The target was a fragment of PpsA, a bacterial type I polyketide synthase of phthiocerol and phenolphthiocerol synthesis: MSDPHAEPHTVDSLREWLTNCVASHLERSADTIDTSVRLSDYGLDSLYVLSVAGELEDHLDISLDPTLLWDNPTIDALSEALAQELAQYA

The starting design was a 68-residue minibinder: SPEAERELRRRRAIAFIAALEERIPELERIIGRAAGDGDERLLAAATNEHRINRRYHPKFRAYLRRLQ

In silico complex, binder last:
């Protein structure tokens, strides 16, 4: 059971985490990242996207389907899919 | 079509596995050089990428087997 005083992982908190991750990699401010743009359109290669998935597994302490990022190619889509996935662990 | 989608995913998995098999030994070389040079930032980044790539390599091999 999650800590009853900890905030749950929400679409918004996941979006913020992913935005910060991508912004850090691109060495630019998080507020310049458009969460509706495909990650490939930022020039992020498939191995970087995989590294994001691995860091996400560590952050959330879960195991992810390795193709999740193929089905959810934007930060918006991924944060929504992850929030739904995490709701199943409650 | 479902067959076309499965073939696309199979080709993506094959390409990812090939990329991982190429990147992992490259990272091992980077780690060795960074450690020898005392480049702590590069050492940490390469080690983290190596750990993640090693975690995902067998997952994609298992995924590819499910597509056959």

The site on the target was mostly helical. It combined a nonpolar surface, running from L47 and L50 to P66 and W70, with the acidic residues E55, E57, D58 and D71. The binder's first helix lay against target S46, L47, W70 and D71. Its second helix covered target L50, G54 and P66 and formed salt bridges with target E57 and D58.

All structures here were computer models, and every effect on binding was predicted from them rather than measured. Each mutant was made from the parent, meaning the best design up to that point.

The first mutation, A19L in helix 1, increased predicted affinity, and the mutant became the parent. The alanine had rested against target L47, whereas the leucine only grazed it. Elsewhere, binder I52 gained a contact with target L50, while binder L20, Y56 and Y63 each lost some packing. These shifts offered no clear explanation for the gain.

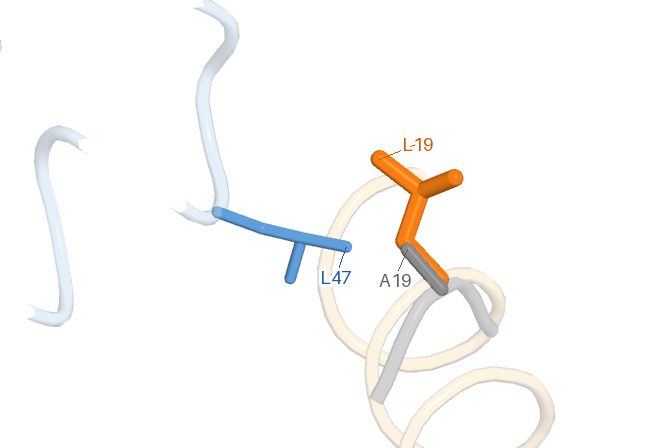
A19L near target L47, with the old side chain in gray, the new one in orange and the target in blue. Each close-up shows one of several predicted models, with close polar atoms joined by dashes; the description keeps to bonds found in a majority of the models.

L20K in helix 1, together with E49D in helix 2, was predicted to impair binding severely. Binder L20 had lightly touched target L47 and L50, and binder E49 had brushed target L47 and S51. The mutant could not be placed on the target with confidence. A lysine's charge would be costly beside two leucines, though the shorter acid may also have contributed.

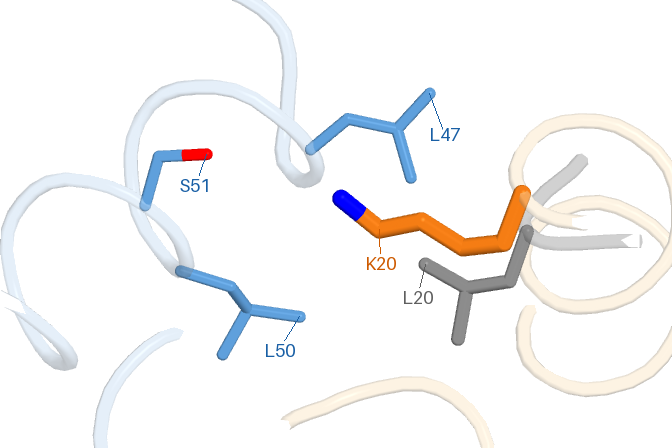
L20K beside target L47, L50 and S51.

With R51Y and F60Q, both in helix 2, predicted affinity decreased sharply. Binder R51 had formed a salt bridge with target D58, and binder F60 had nestled among target L50, P66 and W70. No reliable model of the complex emerged. Polar glutamine seemed a poor substitute for an aromatic ring in such greasy surroundings, but its effect was not separated from that of R51Y.

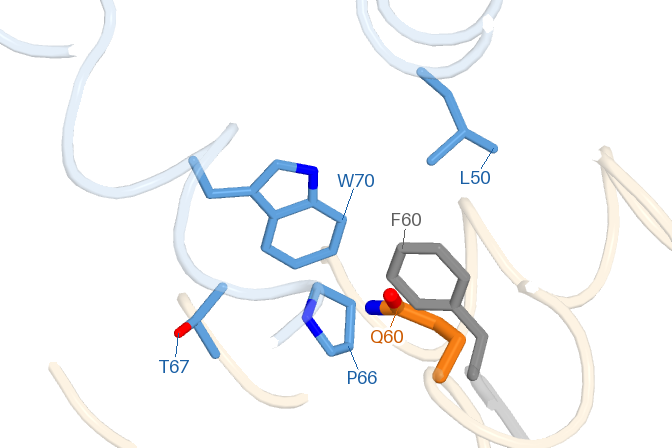
F60Q among target L50, P66, T67 and W70.

The helix 1 pair R9Y and R12M was predicted to be damaging. Binder R9 had made a salt bridge with target D71, which the tyrosine replaced with a hydrogen bond while also leaning on target W70. Methionine lay against that tryptophan as R12 had. The lost charge pairing may have mattered in this parent, although packing also shifted around target L47 and L50.

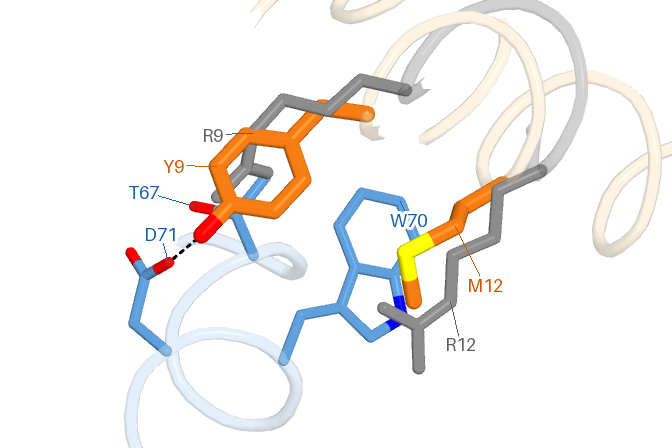
R9Y and R12M with target T67, W70 and D71.

R51V and Y63L, in helix 2, were predicted to improve binding, and both were carried forward. Valine gave up the salt bridge to target D58 and found no lasting contact. Leucine reached target T67 and W70, where the parent's tyrosine had packed only against T67. Binder R9 also settled onto target W70, amid other gains and losses. A better fit around the tryptophan was a plausible cause, though this mutant alone could not assign the credit.

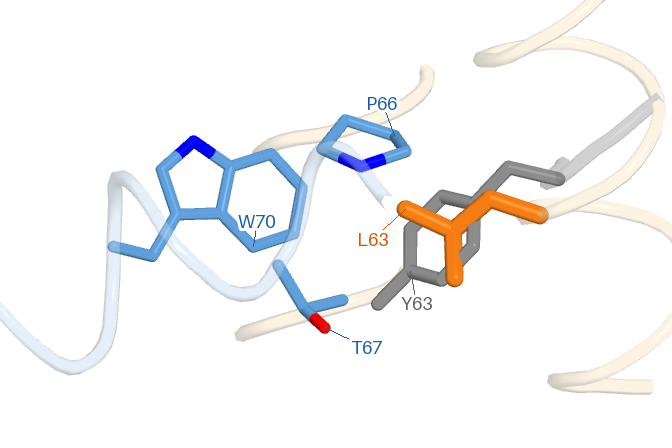
Y63L next to target P66, T67 and W70.

Combining I52T and K59M in helix 2 caused a large decrease in predicted affinity. Binder I52 had covered target S51 and G54. Binder K59 had paired with target E57, hydrogen-bonded to target S63 and the L64 backbone, and rested on target P66. The mutant's position on the target was uncertain. Methionine cannot make lysine's polar bonds, and threonine offers less nonpolar surface than isoleucine, so either could have been responsible.

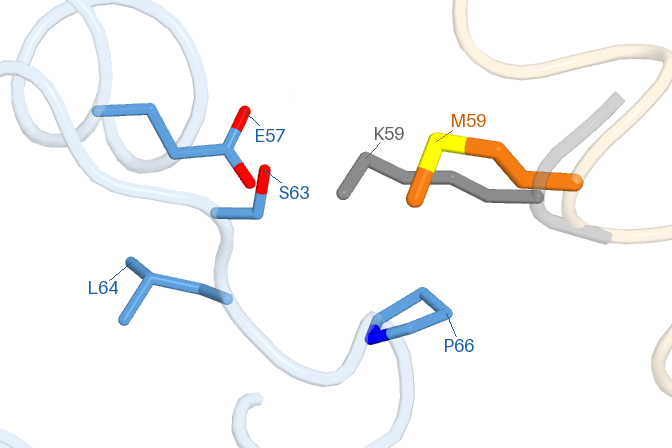
K59M facing target E57, S63, L64 and P66.

R12M on its own was predicted to be tolerated, with no clear gain, so the parent stayed. Both side chains lay against target W70, suggesting that this contact relied on arginine's long stem more than its charge. The result also hinted that R9Y had caused the earlier pair's loss, although the parent had since changed.

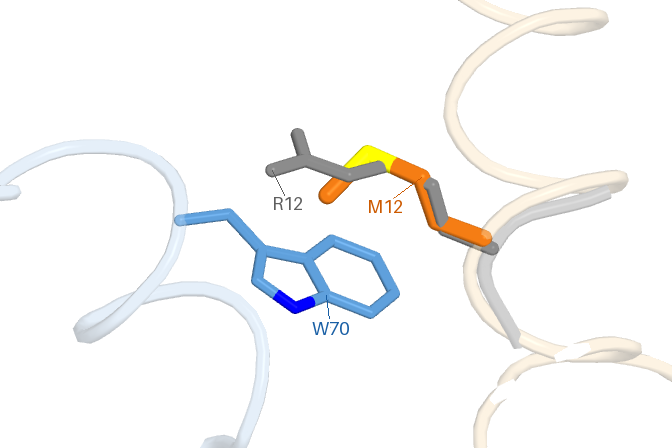
R12M against target W70.

The next mutant carried N48H and K59H in helix 2, and its predicted affinity decreased. Binder position 48 only skimmed the target with either side chain. At binder position 59, histidine kept the contact with target P66 but lost the salt bridge to E57 and the hydrogen bonds to the target's loop. A shorter, mostly neutral ring probably could not do the work of lysine's charged tip.

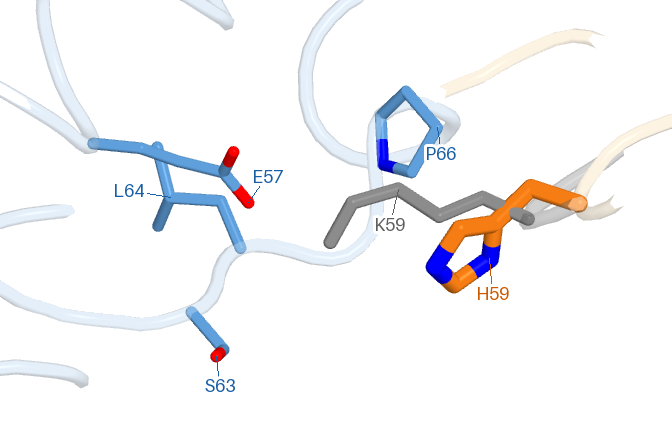
K59H with target E57, S63, L64 and P66.

R12I with R23M, both in helix 1, was predicted to be highly damaging. Isoleucine still touched target W70 and methionine still touched target L47, as the arginines had. Binder E49 gained a hydrogen bond to target S51 but also came close to the like-charged target E55. That repulsion, a poorly fitting isoleucine or the removal of two positive charges near an acidic target might each have played a part.

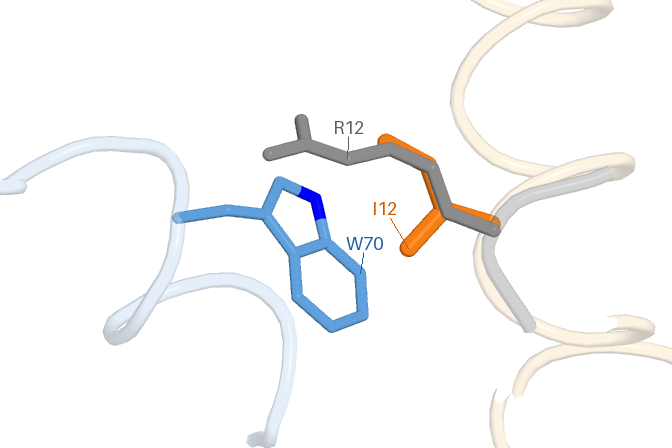
R12I beside target W70.

The reversion V51R left predicted affinity essentially unchanged, and valine was retained. Arginine restored the salt bridge from helix 2 to target D58, but such bridges often yield little when water competes for the charges. With this swap about neutral, Y63L was the likely source of the earlier gain.

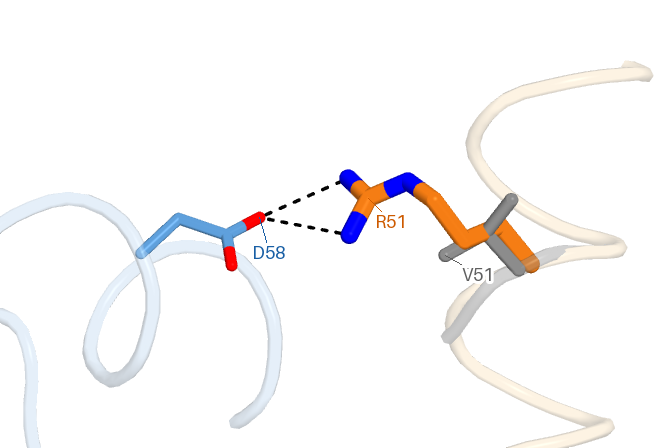
V51R opposite target D58.

Pairing R12M with the reversion L63Y was predicted to impair binding greatly. Methionine and tyrosine kept the target partners of the residues they replaced, but binder R9 came away from target W70. Since R12M alone had been tolerated, the tyrosine was the likelier culprit, perhaps because its bulk disturbed the packing around the tryptophan.

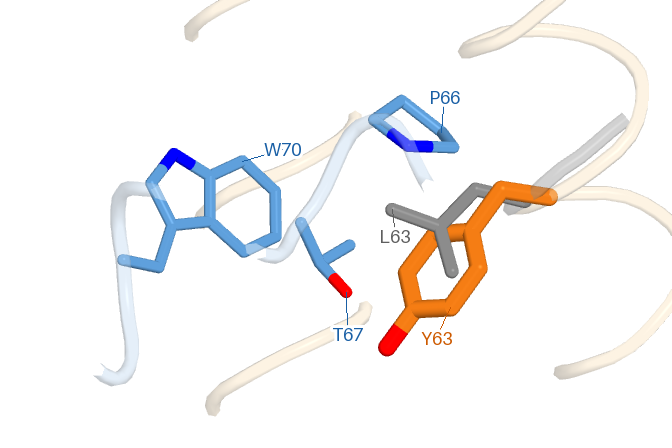
L63Y near target P66, T67 and W70.

In helix 1, L19A plus R23Y was predicted to be neutral, and neither mutation was kept. Alanine regained its contact with target L47, tyrosine took over arginine's contact with the same residue, and binder L20 joined them. Because leucine had earlier outperformed alanine at position 19, the tyrosine may have offset a loss, or that preference may have faded in this parent.

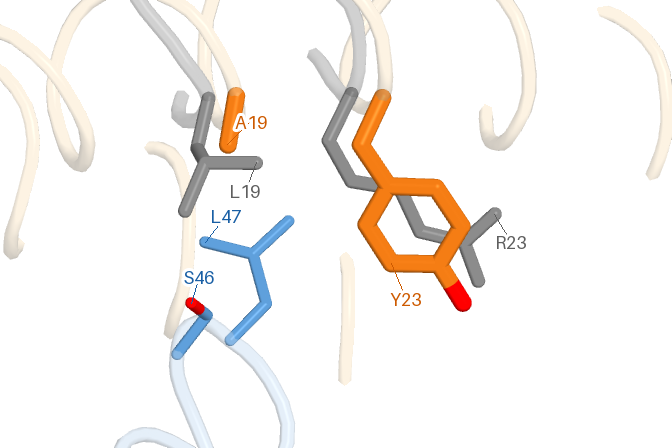
L19A and R23Y alongside target S46 and L47.

After the single helix 1 mutation A13I, predicted affinity decreased steeply. Alanine had scarcely reached target W70, whereas isoleucine pressed against it. Despite some new contacts elsewhere, binder R9 lost target W70, binder L20 lost target L50, and binder K59 lost its hydrogen bond to the target L64 backbone. The extra bulk may have wedged the binder out of its preferred position.

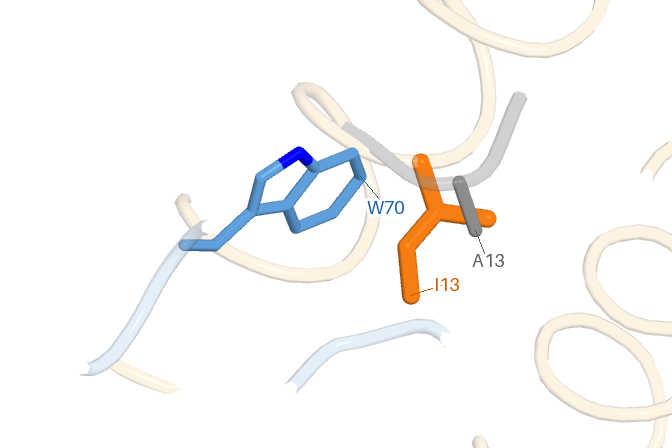
A13I next to target W70.

L19F, also in helix 1, was predicted to be very damaging. Leucine had only brushed target S46 and L47. Phenylalanine made fuller contact with L47, but the neighboring binder L20 parted from target L50. The rigid ring may have been too large for a spot that accommodated alanine and leucine.

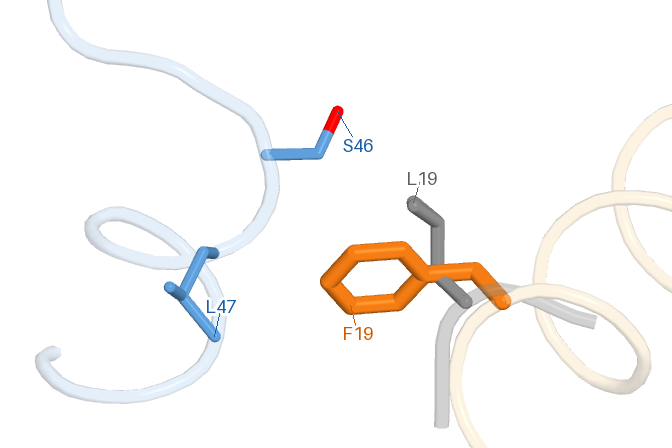
L19F by target S46 and L47.

R12I in helix 1 and I52V in helix 2 together decreased predicted affinity by a wide margin. Binder position 12 stayed on target W70, while valine kept target G54 and exchanged S51 for L50. These modest changes did not explain so large a loss. Both mutants containing R12I had fared badly, casting suspicion on a β-branched side chain there, but it was never tested alone.

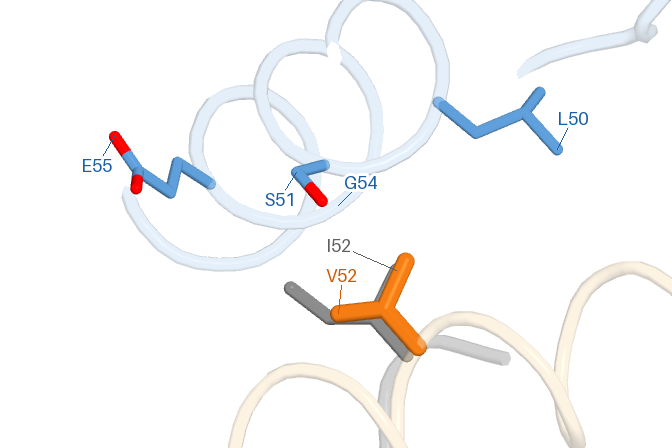
I52V among target L50, S51, G54 and E55.

F16E in helix 1 and Y56F in helix 2 were predicted to be advantageous, and this mutant became the parent. Binder F16 had lain against target S46 and W70, whereas glutamate hydrogen-bonded to S46. At binder position 56, phenylalanine stayed against target L50, A53 and E57, giving up tyrosine's hydrogen bond to E57 and its contact with target P66. A carboxylate suits a serine hydroxyl, and a plain ring suits a largely nonpolar patch, so either mutation or both could have helped.

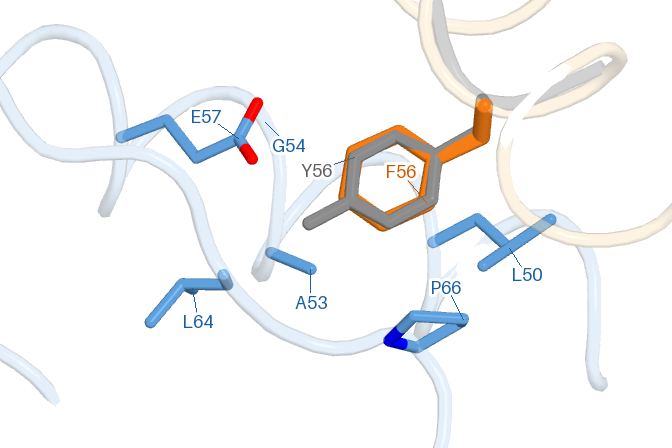
Y56F surrounded by target L50, A53, G54, E57, L64 and P66.

On this parent, R9Y was predicted to be tolerated but brought no advantage, so arginine remained. Both side chains lay across target T67 and W70, and a hydrogen bond again replaced the salt bridge to target D71. Here, packing plus a neutral polar contact was apparently enough.

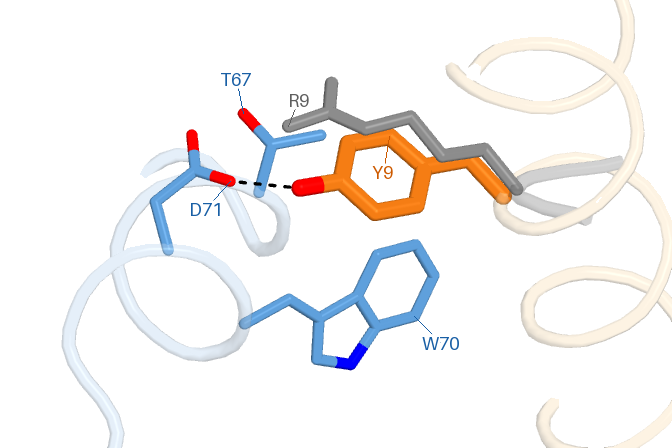
R9Y with target T67, W70 and D71.

R9Y combined with A13T left predicted affinity about level and did not displace the parent. The tyrosine made the same contacts as before, and threonine, like alanine, hardly reached target W70. Being smaller than isoleucine, it presumably avoided crowding the tryptophan.

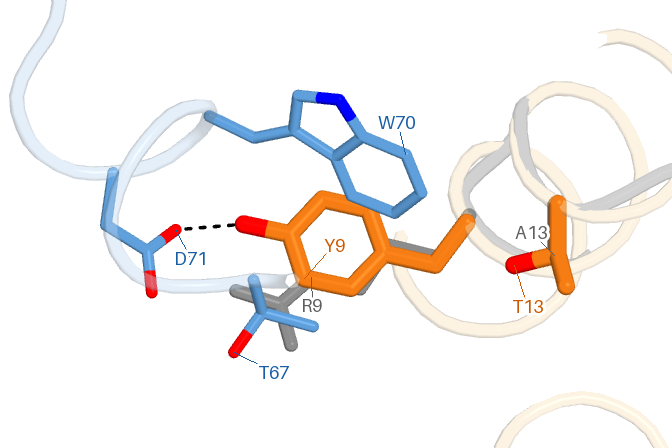
R9Y and A13T near target T67, W70 and D71.

The best design overall carried F16E, A19L, R51V, Y56F and Y63L, and had a confidently modelled interface and much higher predicted affinity than the start: SPEAERELRRRRAIAEIALLEERIPELERIIGRAAGDGDERLLAAATNEHVINRRFHPKFRALLRRLQ

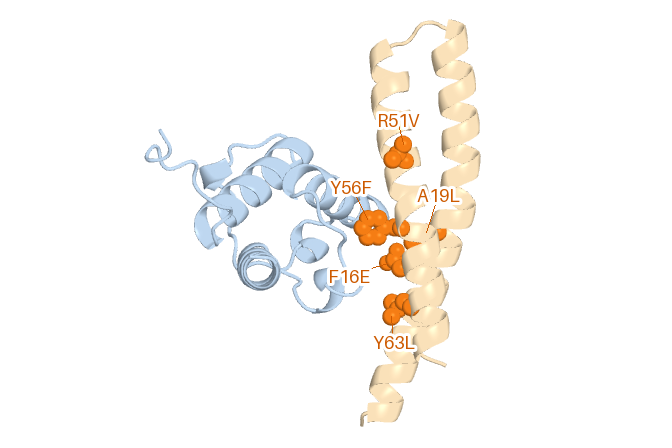
The final complex, with the target in pale blue, the binder in pale orange and the side chains that differ from the start as orange spheres.

The predictions favored a binder that surrounded target W70 without crowding it. That meant leucine rather than tyrosine at binder position 63, a long, flexible arginine or methionine at 12, and a small alanine or threonine at 13. Arginine at 9 reached both target W70 and D71, and tyrosine matched it in the final background. Binder I52, F56 and F60 formed the nonpolar center over target L50, G54 and P66, flanked by binder L20 on target L50 and binder R23 on target L47. Leucine was favored at 19, and glutamate at 16, bonded to target S46, was favored in combination with F56.

Along the target's acidic edge, the best design kept binder R55, which was never varied, and K59, whose tip reached both target E57 and the nearby loop. A further salt bridge from position 51 was dispensable. The clearest things to avoid were isoleucine at 13 and phenylalanine at 19, each of which gained contact yet lost predicted affinity. On the evidence of paired mutations only, the predictions also disfavored polar or charged residues at 20, 52 and 60, isoleucine at 12, and replacing the lysine at 59.